Student: How does a nanobody grip a surface where greasy helical side chains lie beside exposed strand backbone and several acidic groups? That is the problem at this site on the twin-arginine leader-binding protein for DmsA and TorA, from Vibrionaceae.

The target sequence is: MENISAAAKLFGSLFYYPLNNENNTQYINYIKQSEDLDDTEFSNFIRAYEATDNELVADDFQRLFEGCDVMPAPPWGSVYLDREQVIFGDSTLRFRQFLLNHNIELNTGMREPEDQFGLSLLAMAMMIDQEKDESVISELLSEHLLPWSYHYLELVKKHSKTDVYKTLSDITAGWLAALQKELNITPHEYKLYF

The starting nanobody is: QVQLQESGGGLVQPGGSLRLSCAASGFTFSHNEMYWVRQAPEKGLEWVSTIMGSGALIHYKDSVKGRFTVSRDNAKNTLYLQMNSLKPEDAAQYYCARGGGYGNRYAYRGQGTQVTVSS

Predicted starting complex, target first:
């Protein structure tokens, strides 16, 4: 479980913060210094990160995650899970209640949705770090995250302008698939509306 | 060098309130997950609360949910714990702690501040 929490923090940070944020630059430097980098899926990501102009990566982050008039891969679960395709839909409220039942709350003072992909991974890491029962982690994944995550990551890959987010999407999808298999999770089959 | 200094402890009656503070220096405070932990005599460290570096996510121990509120002021490099409806079982030495990147969530702690609850 500690390795799952560490990975959830890494991927959660990469999908929540800009890559030039110190939270992410520390992770990227850690990955670059790995003795086994060339044998890992991260080698393509690091190669793309080093080959891509920082301004292009920042523009891609803003377009994919921070919102313009049109977002090609909205990072909020309710856009996919609810017929209305809006933030703060019914699935957001269900996830909020799930987090509150396990003593995790959003504290931005703003109306930021809890079901943002990166935030969801960070919330899972908090639960694991405080030794929540494995059934709680399985519920988060099967009910709230995995039903929309693979499709979301396909859209990120399809619409990203940089190889940075294309490779990141591939690594993250592979990690979720391995996690799903390791924990023996069957994601709930919900209709996706986006 | 990482430095954490807790303050605001004291003696209160059951049902009373205290506000703890933690002054942080020697690291980029806003980029670090912070914890409140406590230790009663002859007991190990007990986790109380976690707050994300940005403050966006907060996690509480079951027994303090609804009574305690953690917050942070990243402009002042200060972590807070508002404790309401205090009970005798809350009496402990309280520490703020910095989240470690690898391995140890409570690697950096201050000297602590004592909370005593008695009638």
């Amino acid at each position: 479980m500690e390795n799952i929490s560490a990975a959830a923090k890494l991927f959660g940070s990469l999908f929540y913060y800009p890559l030039n944020n110190e939270n992410n630059t520390q992770y990227i430097n850690y990955i670059k210094q790995s003795e086994d980098l060339d044998d890992t899926e991260f080698s393509n990501f690091i190669r793309a990160y080093e080959a891509t102009d920082n301004e292009l990566v920042a523009d891609d982050f803003q377009r994919l995650f921070e919102g313009c008039d049109v977002m090609p891969a909205p990072p909020w679960g309710s856009v996919y899970l609810d017929r209305e395709q809006v933030i703060f839909g019914d699935s957001t409220l269900r996830f909020r209640q799930f987090l509150l039942n396990h003593n995790i709350e959003l504290n931005t003072g703003m109306r930021e949705p809890e079901d943002q992909f990166g935030l969801s991974l960070l919330a899972m890491a908090m639960m694991i770090d405080q030794e929540k029962d494995e059934s709680v982690i399985s519920e988060l994944l099967s009910e709230h995250l995995l039903p929309w995550s693979y499709h979301y990551l396909e859209l990120v890959k399809k619409h990203s302008k940089t190889d940075v987010y294309k490779t990141l999407s591939d690594i993250t999808a592979g990690w979720l698939a391995a996690l799903q298999k390791e924990l023996n999770i069957t994601p709930h089959e919900y209709k996706l509306y986006f | 060098q990482v430095q954490l200094q807790e303050s605001g402890g004291g003696l209160v009656q059951p049902g009373g309130s205290l506000r703890l503070s933690c002054a942080a220096s020697g690291f980029t405070f806003s980029h670090n997950e912070m914890y409140w932990v406590r230790q009663a005599p002859e007991k190990g460290l007990e986790w109380v609360s976690t707050i994300m570096g940005s403050g966006a996510l907060i996690h509480y121990k079951d027994s303090v949910k609804g009574r305690f509120t953690v917050s942070r002021d990243n402009a002042k490099n200060t972590l807070y714990l508002q404790m309401n409806s205090l009970k005798p079982e809350d009496a402990a030495q309280y520490y703020c702690a910095r989240g470690g990147g690898y391995g140890n969530r409570y690697a950096y702690r201050g000297q602590g501040t004592q909370v005593t609850v008695s009638s």

Tutor: In general, a binder has to cover the nonpolar surface while giving any polar group it buries a partner to replace water. Everything we say here about structures and binding comes from computed predictions, with nothing measured. We compare each variant with the parent, meaning the best design up to that point.

Student: Take H59D, in the binder's CDR2. H59 hydrogen-bonds to the backbone of target H102 and rests against N103, I104, M126 and Q130. What does aspartate do there?

Tutor: It is predicted to weaken binding greatly, and no reliable bound arrangement emerges. Aspartate is shorter, negatively charged and normally unable to donate a side-chain hydrogen bond, so it probably replaces neither the ring's packing nor its polar contact. H59 stays.

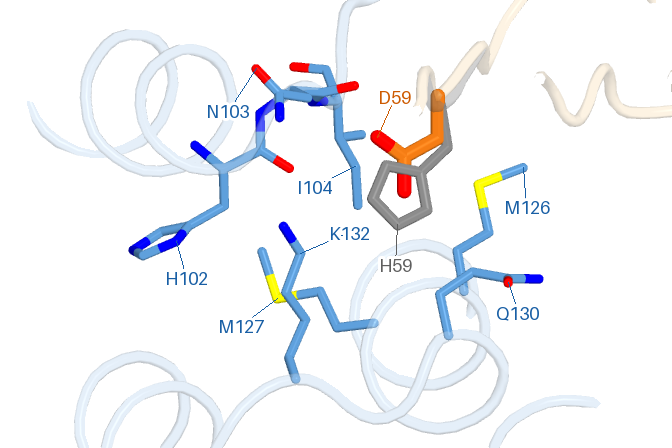
H59D overlaid on the parent's pose, with the old side chain in gray, the new one in orange, and target residues including H102, N103, I104 and M126 in blue. Throughout, dashed lines are the polar contacts of just the one model drawn; the text counts only contacts that most of the models share.

Student: In CDR1, binder E33 sits close to a like charge, target D129. How does E33Y fare?

Tutor: This variant is expected to be a much weaker binder, so we keep E33. Its placement on the target is uncertain. Any relief from charge repulsion may be outweighed by the difficulty of fitting a bulky ring near target K9, L122 and M126.

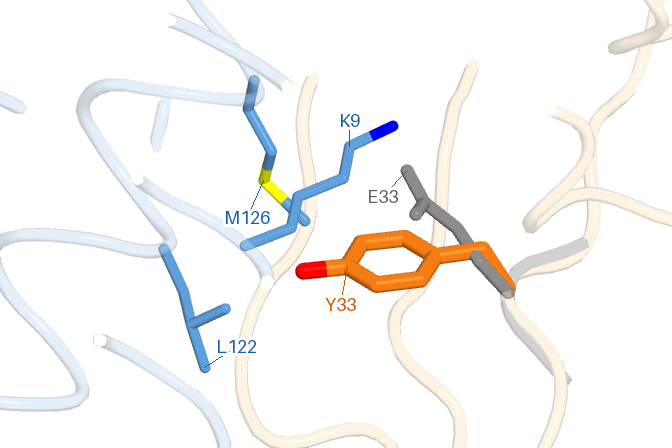
E33Y overlaid on the parent's pose, with target K9, L122 and M126.

Student: Binder L57, in CDR2, nestles among target L106, L119, L122, A123 and M126. What about L57G?

Tutor: That is predicted to destabilize the complex severely, leaving no trustworthy pose. Glycine has no side chain to cover this hydrophobic patch, and it may also loosen the backbone. The leucine remains.

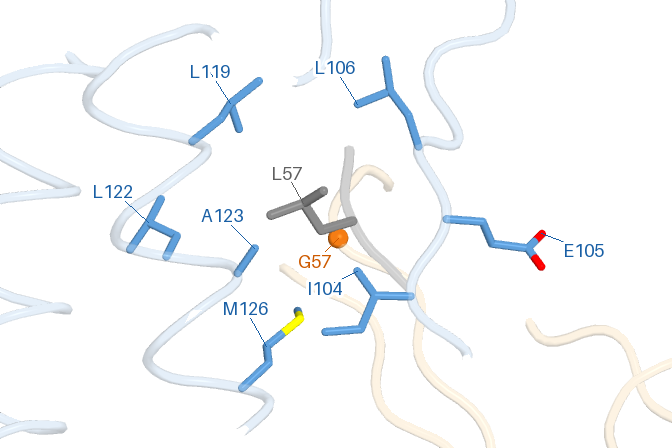
L57G overlaid on the parent's pose, with target L106, L119, L122, A123 and M126.

Student: Return to binder H59, with its bond to the target's H102 backbone and its contacts around M126. What happens with H59F?

Tutor: Phenylalanine is predicted to impair binding badly and is not kept. The variant cannot be placed with confidence. It retains an aromatic ring but loses the ring nitrogens, which suggests that a flat surface alone is not enough here.

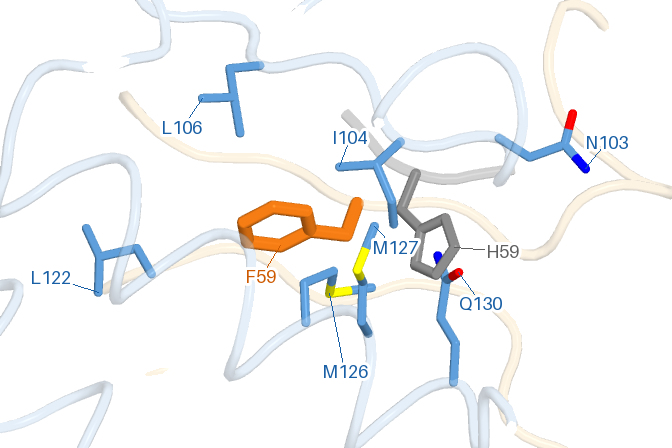
H59F with target residues including N103, I104, M126 and Q130.

Student: And H59Y, replacing the same histidine between target N103 and Q130?

Tutor: It too is predicted to be very harmful, again without a dependable pose. Tyrosine can donate a hydrogen bond, but from much farther out. Together, aspartate, phenylalanine and tyrosine suggest that this spot needs histidine's particular size and hydrogen-bond geometry, so the parent stands.

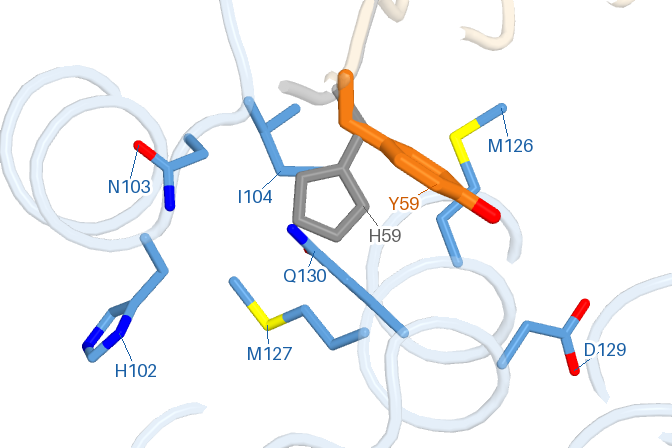
H59Y with target residues including H102, N103, M126 and Q130.

Student: In CDR3, binder R105 lies against target D129, forming a salt bridge with it and a hydrogen bond to its backbone. What does R105P do?

Tutor: It is predicted to strengthen binding, and this variant becomes the parent. P105 makes no lasting contact with the target, so the contacts don't explain the gain. Proline restricts the backbone and might favor a useful loop shape, but that is conjecture.

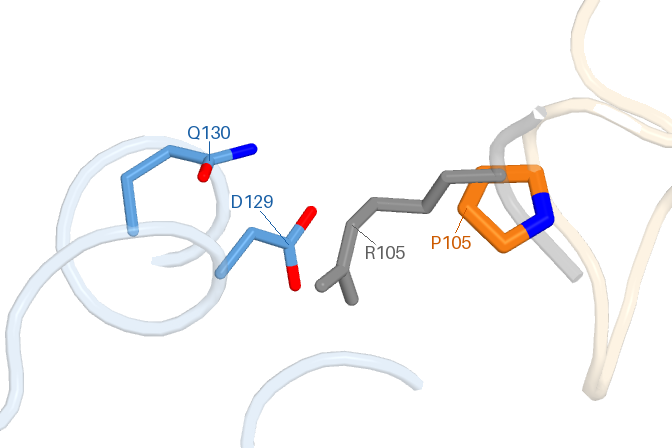
R105P with target D129 and Q130.

Student: Binder M52, in CDR2, presses against target Y16, Y17, L119 and L122. How does M52Y compare with the new parent?

Tutor: Tyrosine is predicted to weaken binding sharply, and no convincing complex forms. Methionine can bend to fit between its neighbors, whereas a broad, rigid ring with a polar tip probably cannot. We retain M52.

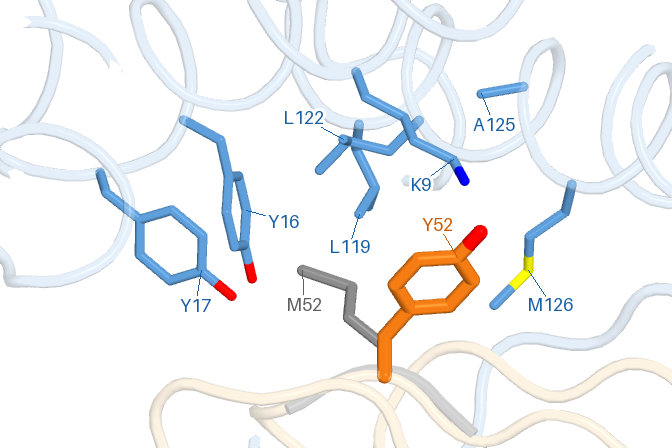
M52Y overlaid on the parent's pose, with target residues including Y16, Y17, L119 and L122.

Student: Further along CDR2, binder A56 shares a backbone-to-backbone hydrogen bond with target N107. What about A56E?

Tutor: The substitution is predicted to be strongly harmful, so alanine stays. With the pose unresolved, I can only infer why. Glutamate may crowd the backbone pairing or bring negative charge too near target E112.

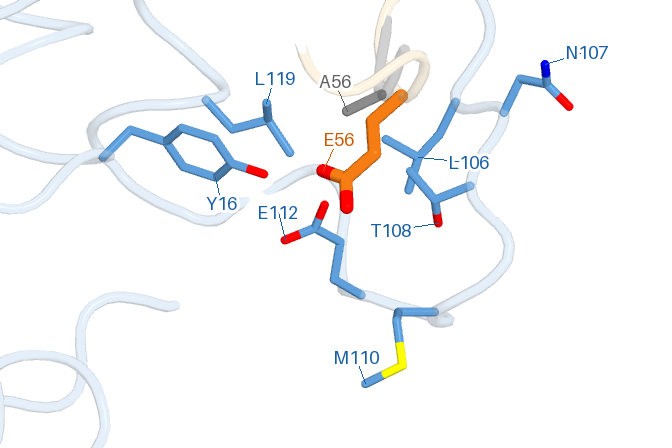
A56E overlaid on the parent's pose, with target residues including L106, N107, T108 and E112.

Student: Binder G103, in CDR3, has no consistent contact with the target. What comes of G103Y?

Tutor: It is predicted to impair binding, though less drastically than A56E, and is set aside. The tyrosine only grazes target E2 and N3. Elsewhere, relative to the parent, binder Y60 gains a backbone hydrogen bond to target N103, while binder T28 loses a hydrogen bond to target E22. The ring may shift how the nanobody sits while adding little contact of its own.

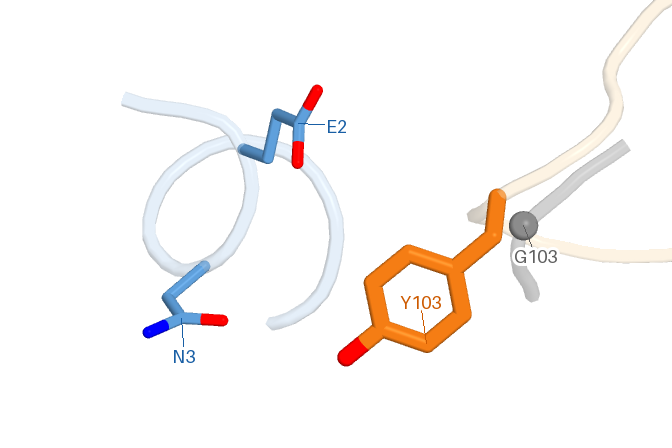
G103Y with target E2 and N3.

Student: Binder S54, in CDR2, just brushes target Y16 and Y17. How does S54D turn out?

Tutor: The result is expected to be a far weaker binder, with no well-defined position on the target. Aspartate may be costly to strip of water beside those rings, or it may be repelled by target E112. Serine is kept.

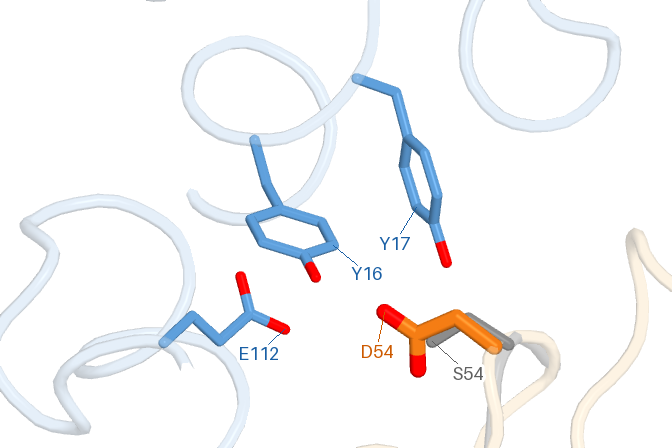
S54D overlaid on the parent's pose, with target Y16, Y17 and E112.

Student: Back at binder M52, among target Y16, Y17, L119 and L122, what about M52F?

Tutor: Phenylalanine is predicted to destabilize the complex greatly, and it gives no reliable pose either. Since it lacks tyrosine's hydroxyl, the shared problem is more likely the ring's shape than polarity. Methionine remains.

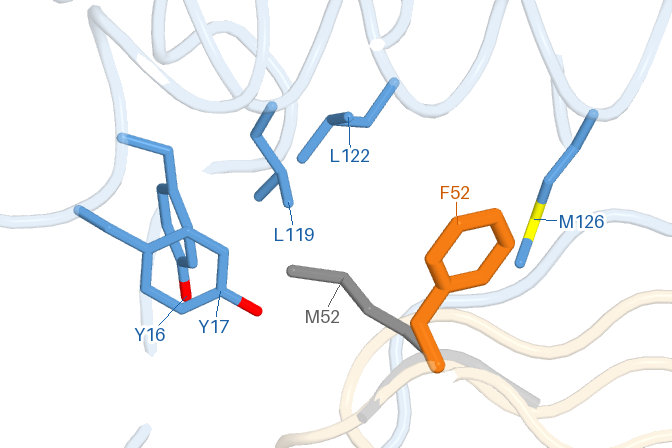
M52F overlaid on the parent's pose, with target Y16, Y17, L119, L122 and M126.

Student: In CDR3, binder Y102 hydrogen-bonds to target N3 and leans on A6. What does Y102F do?

Tutor: It is predicted to improve binding and joins R105P in the parent. F102 now lies against target Y27 and Y30. Without a hydroxyl to satisfy, the ring seems free to settle on this aromatic surface, which may more than repay the lost hydrogen bond.

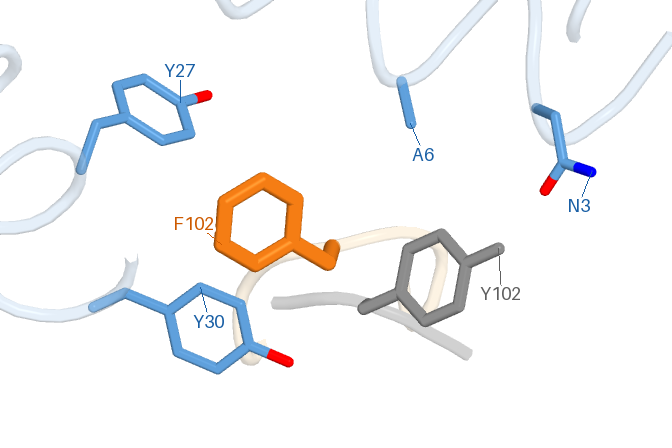
Y102F with target N3, A6, Y27 and Y30.

Student: Binder H31, in CDR1, touches target E22 and hydrogen-bonds to it, and also makes a backbone hydrogen bond to N23. And H31S?

Tutor: Serine is predicted to be helpful, so it is carried forward too. S31 sits against target E22 and N23 without those hydrogen bonds, and binder F102 gains contact with target A6. A smaller residue may let the loops seat more snugly.

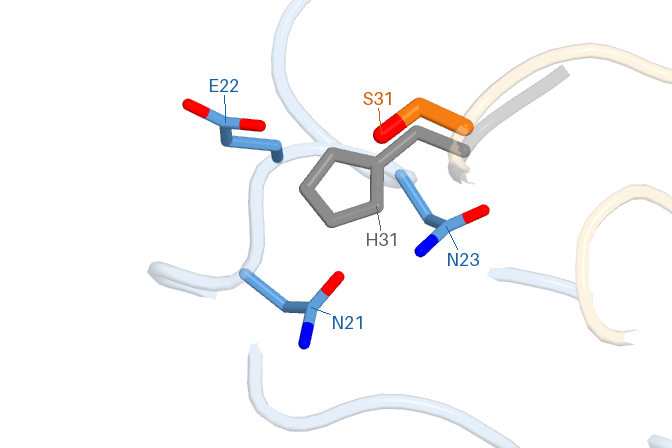
H31S with target N21, E22 and N23.

Student: Its neighbor, binder S30, makes only glancing contact with target N23. What about S30T?

Tutor: That is predicted to leave binding essentially unchanged, and the parent keeps serine. T30 skims target E22 and N23, so the added methyl group probably buries too little surface to matter.

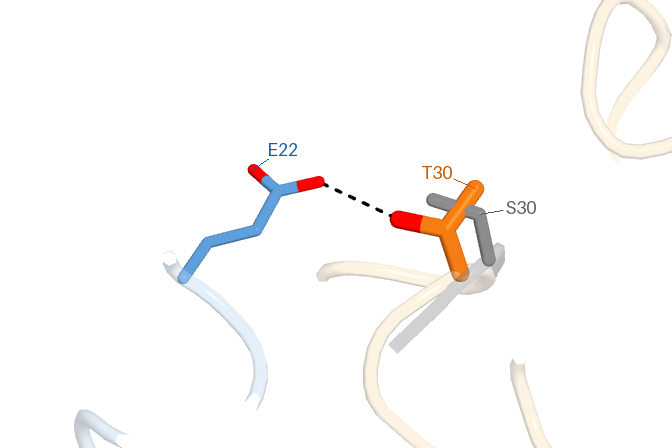
S30T with target E22.

Student: In CDR2, binder I58 pairs its backbone with that of target E105 and rests on N107. How does I58K fare?

Tutor: Lysine is predicted to weaken binding greatly and is not adopted. K58 keeps both interactions, so the contacts leave the drop unexplained. It gains no salt bridge with E105, and perhaps the branched isoleucine better supports an extended backbone.

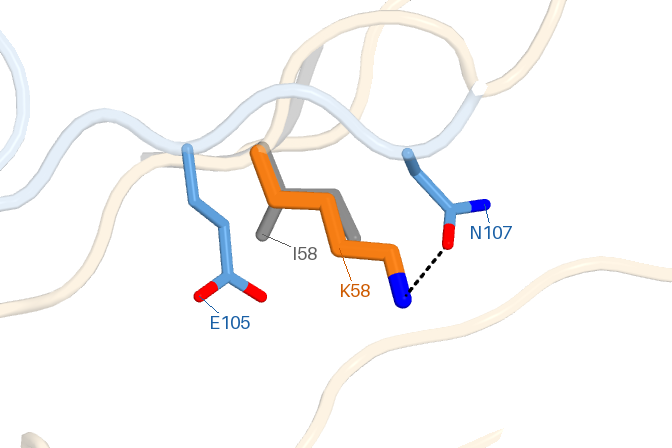
I58K with target E105 and N107.

Student: Which design ranks best overall?

Tutor: The one carrying H31S, Y102F and R105P. It is expected to be a much stronger binder than the start, and its interface is predicted with confidence.

Its sequence is: QVQLQESGGGLVQPGGSLRLSCAASGFTFSSNEMYWVRQAPEKGLEWVSTIMGSGALIHYKDSVKGRFTVSRDNAKNTLYLQMNSLKPEDAAQYYCARGGGFGNPYAYRGQGTQVTVSS

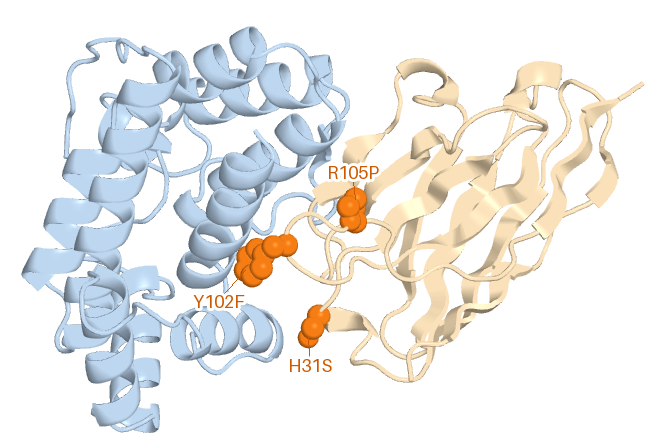
The whole final complex, with the target in pale blue, the binder in pale orange, and the side chains from H31S, Y102F and R105P as orange spheres.

Student: So what does this target want from a binder?

Tutor: The predictions favor an interface built around CDR2. They call for a flexible, nonpolar methionine at binder position 52 and a leucine at 57 to cover the patch around target L119 and L122, plus a histidine at 59 to combine packing with hydrogen bonds to the target's backbone. Binder A56, I58 and Y60 pair backbone to backbone with target N107, E105 and N103, supported by the framework's W47, D62 and K65.

Around that core, they favor a hydroxyl-free aromatic ring at binder position 102, a small serine at 31 and proline at 105. Binder E33 is worth keeping and forms a salt bridge with target K9 in the final model, while position 30 accepts serine or threonine.

They disfavor phenylalanine or tyrosine at binder positions 52 and 59, tyrosine at 33 or 103, glycine at 57, lysine at 58, and acidic side chains at 54, 56 or 59. Overall, the predictions favor preserving the close fit of CDR2 and refining the loops around it.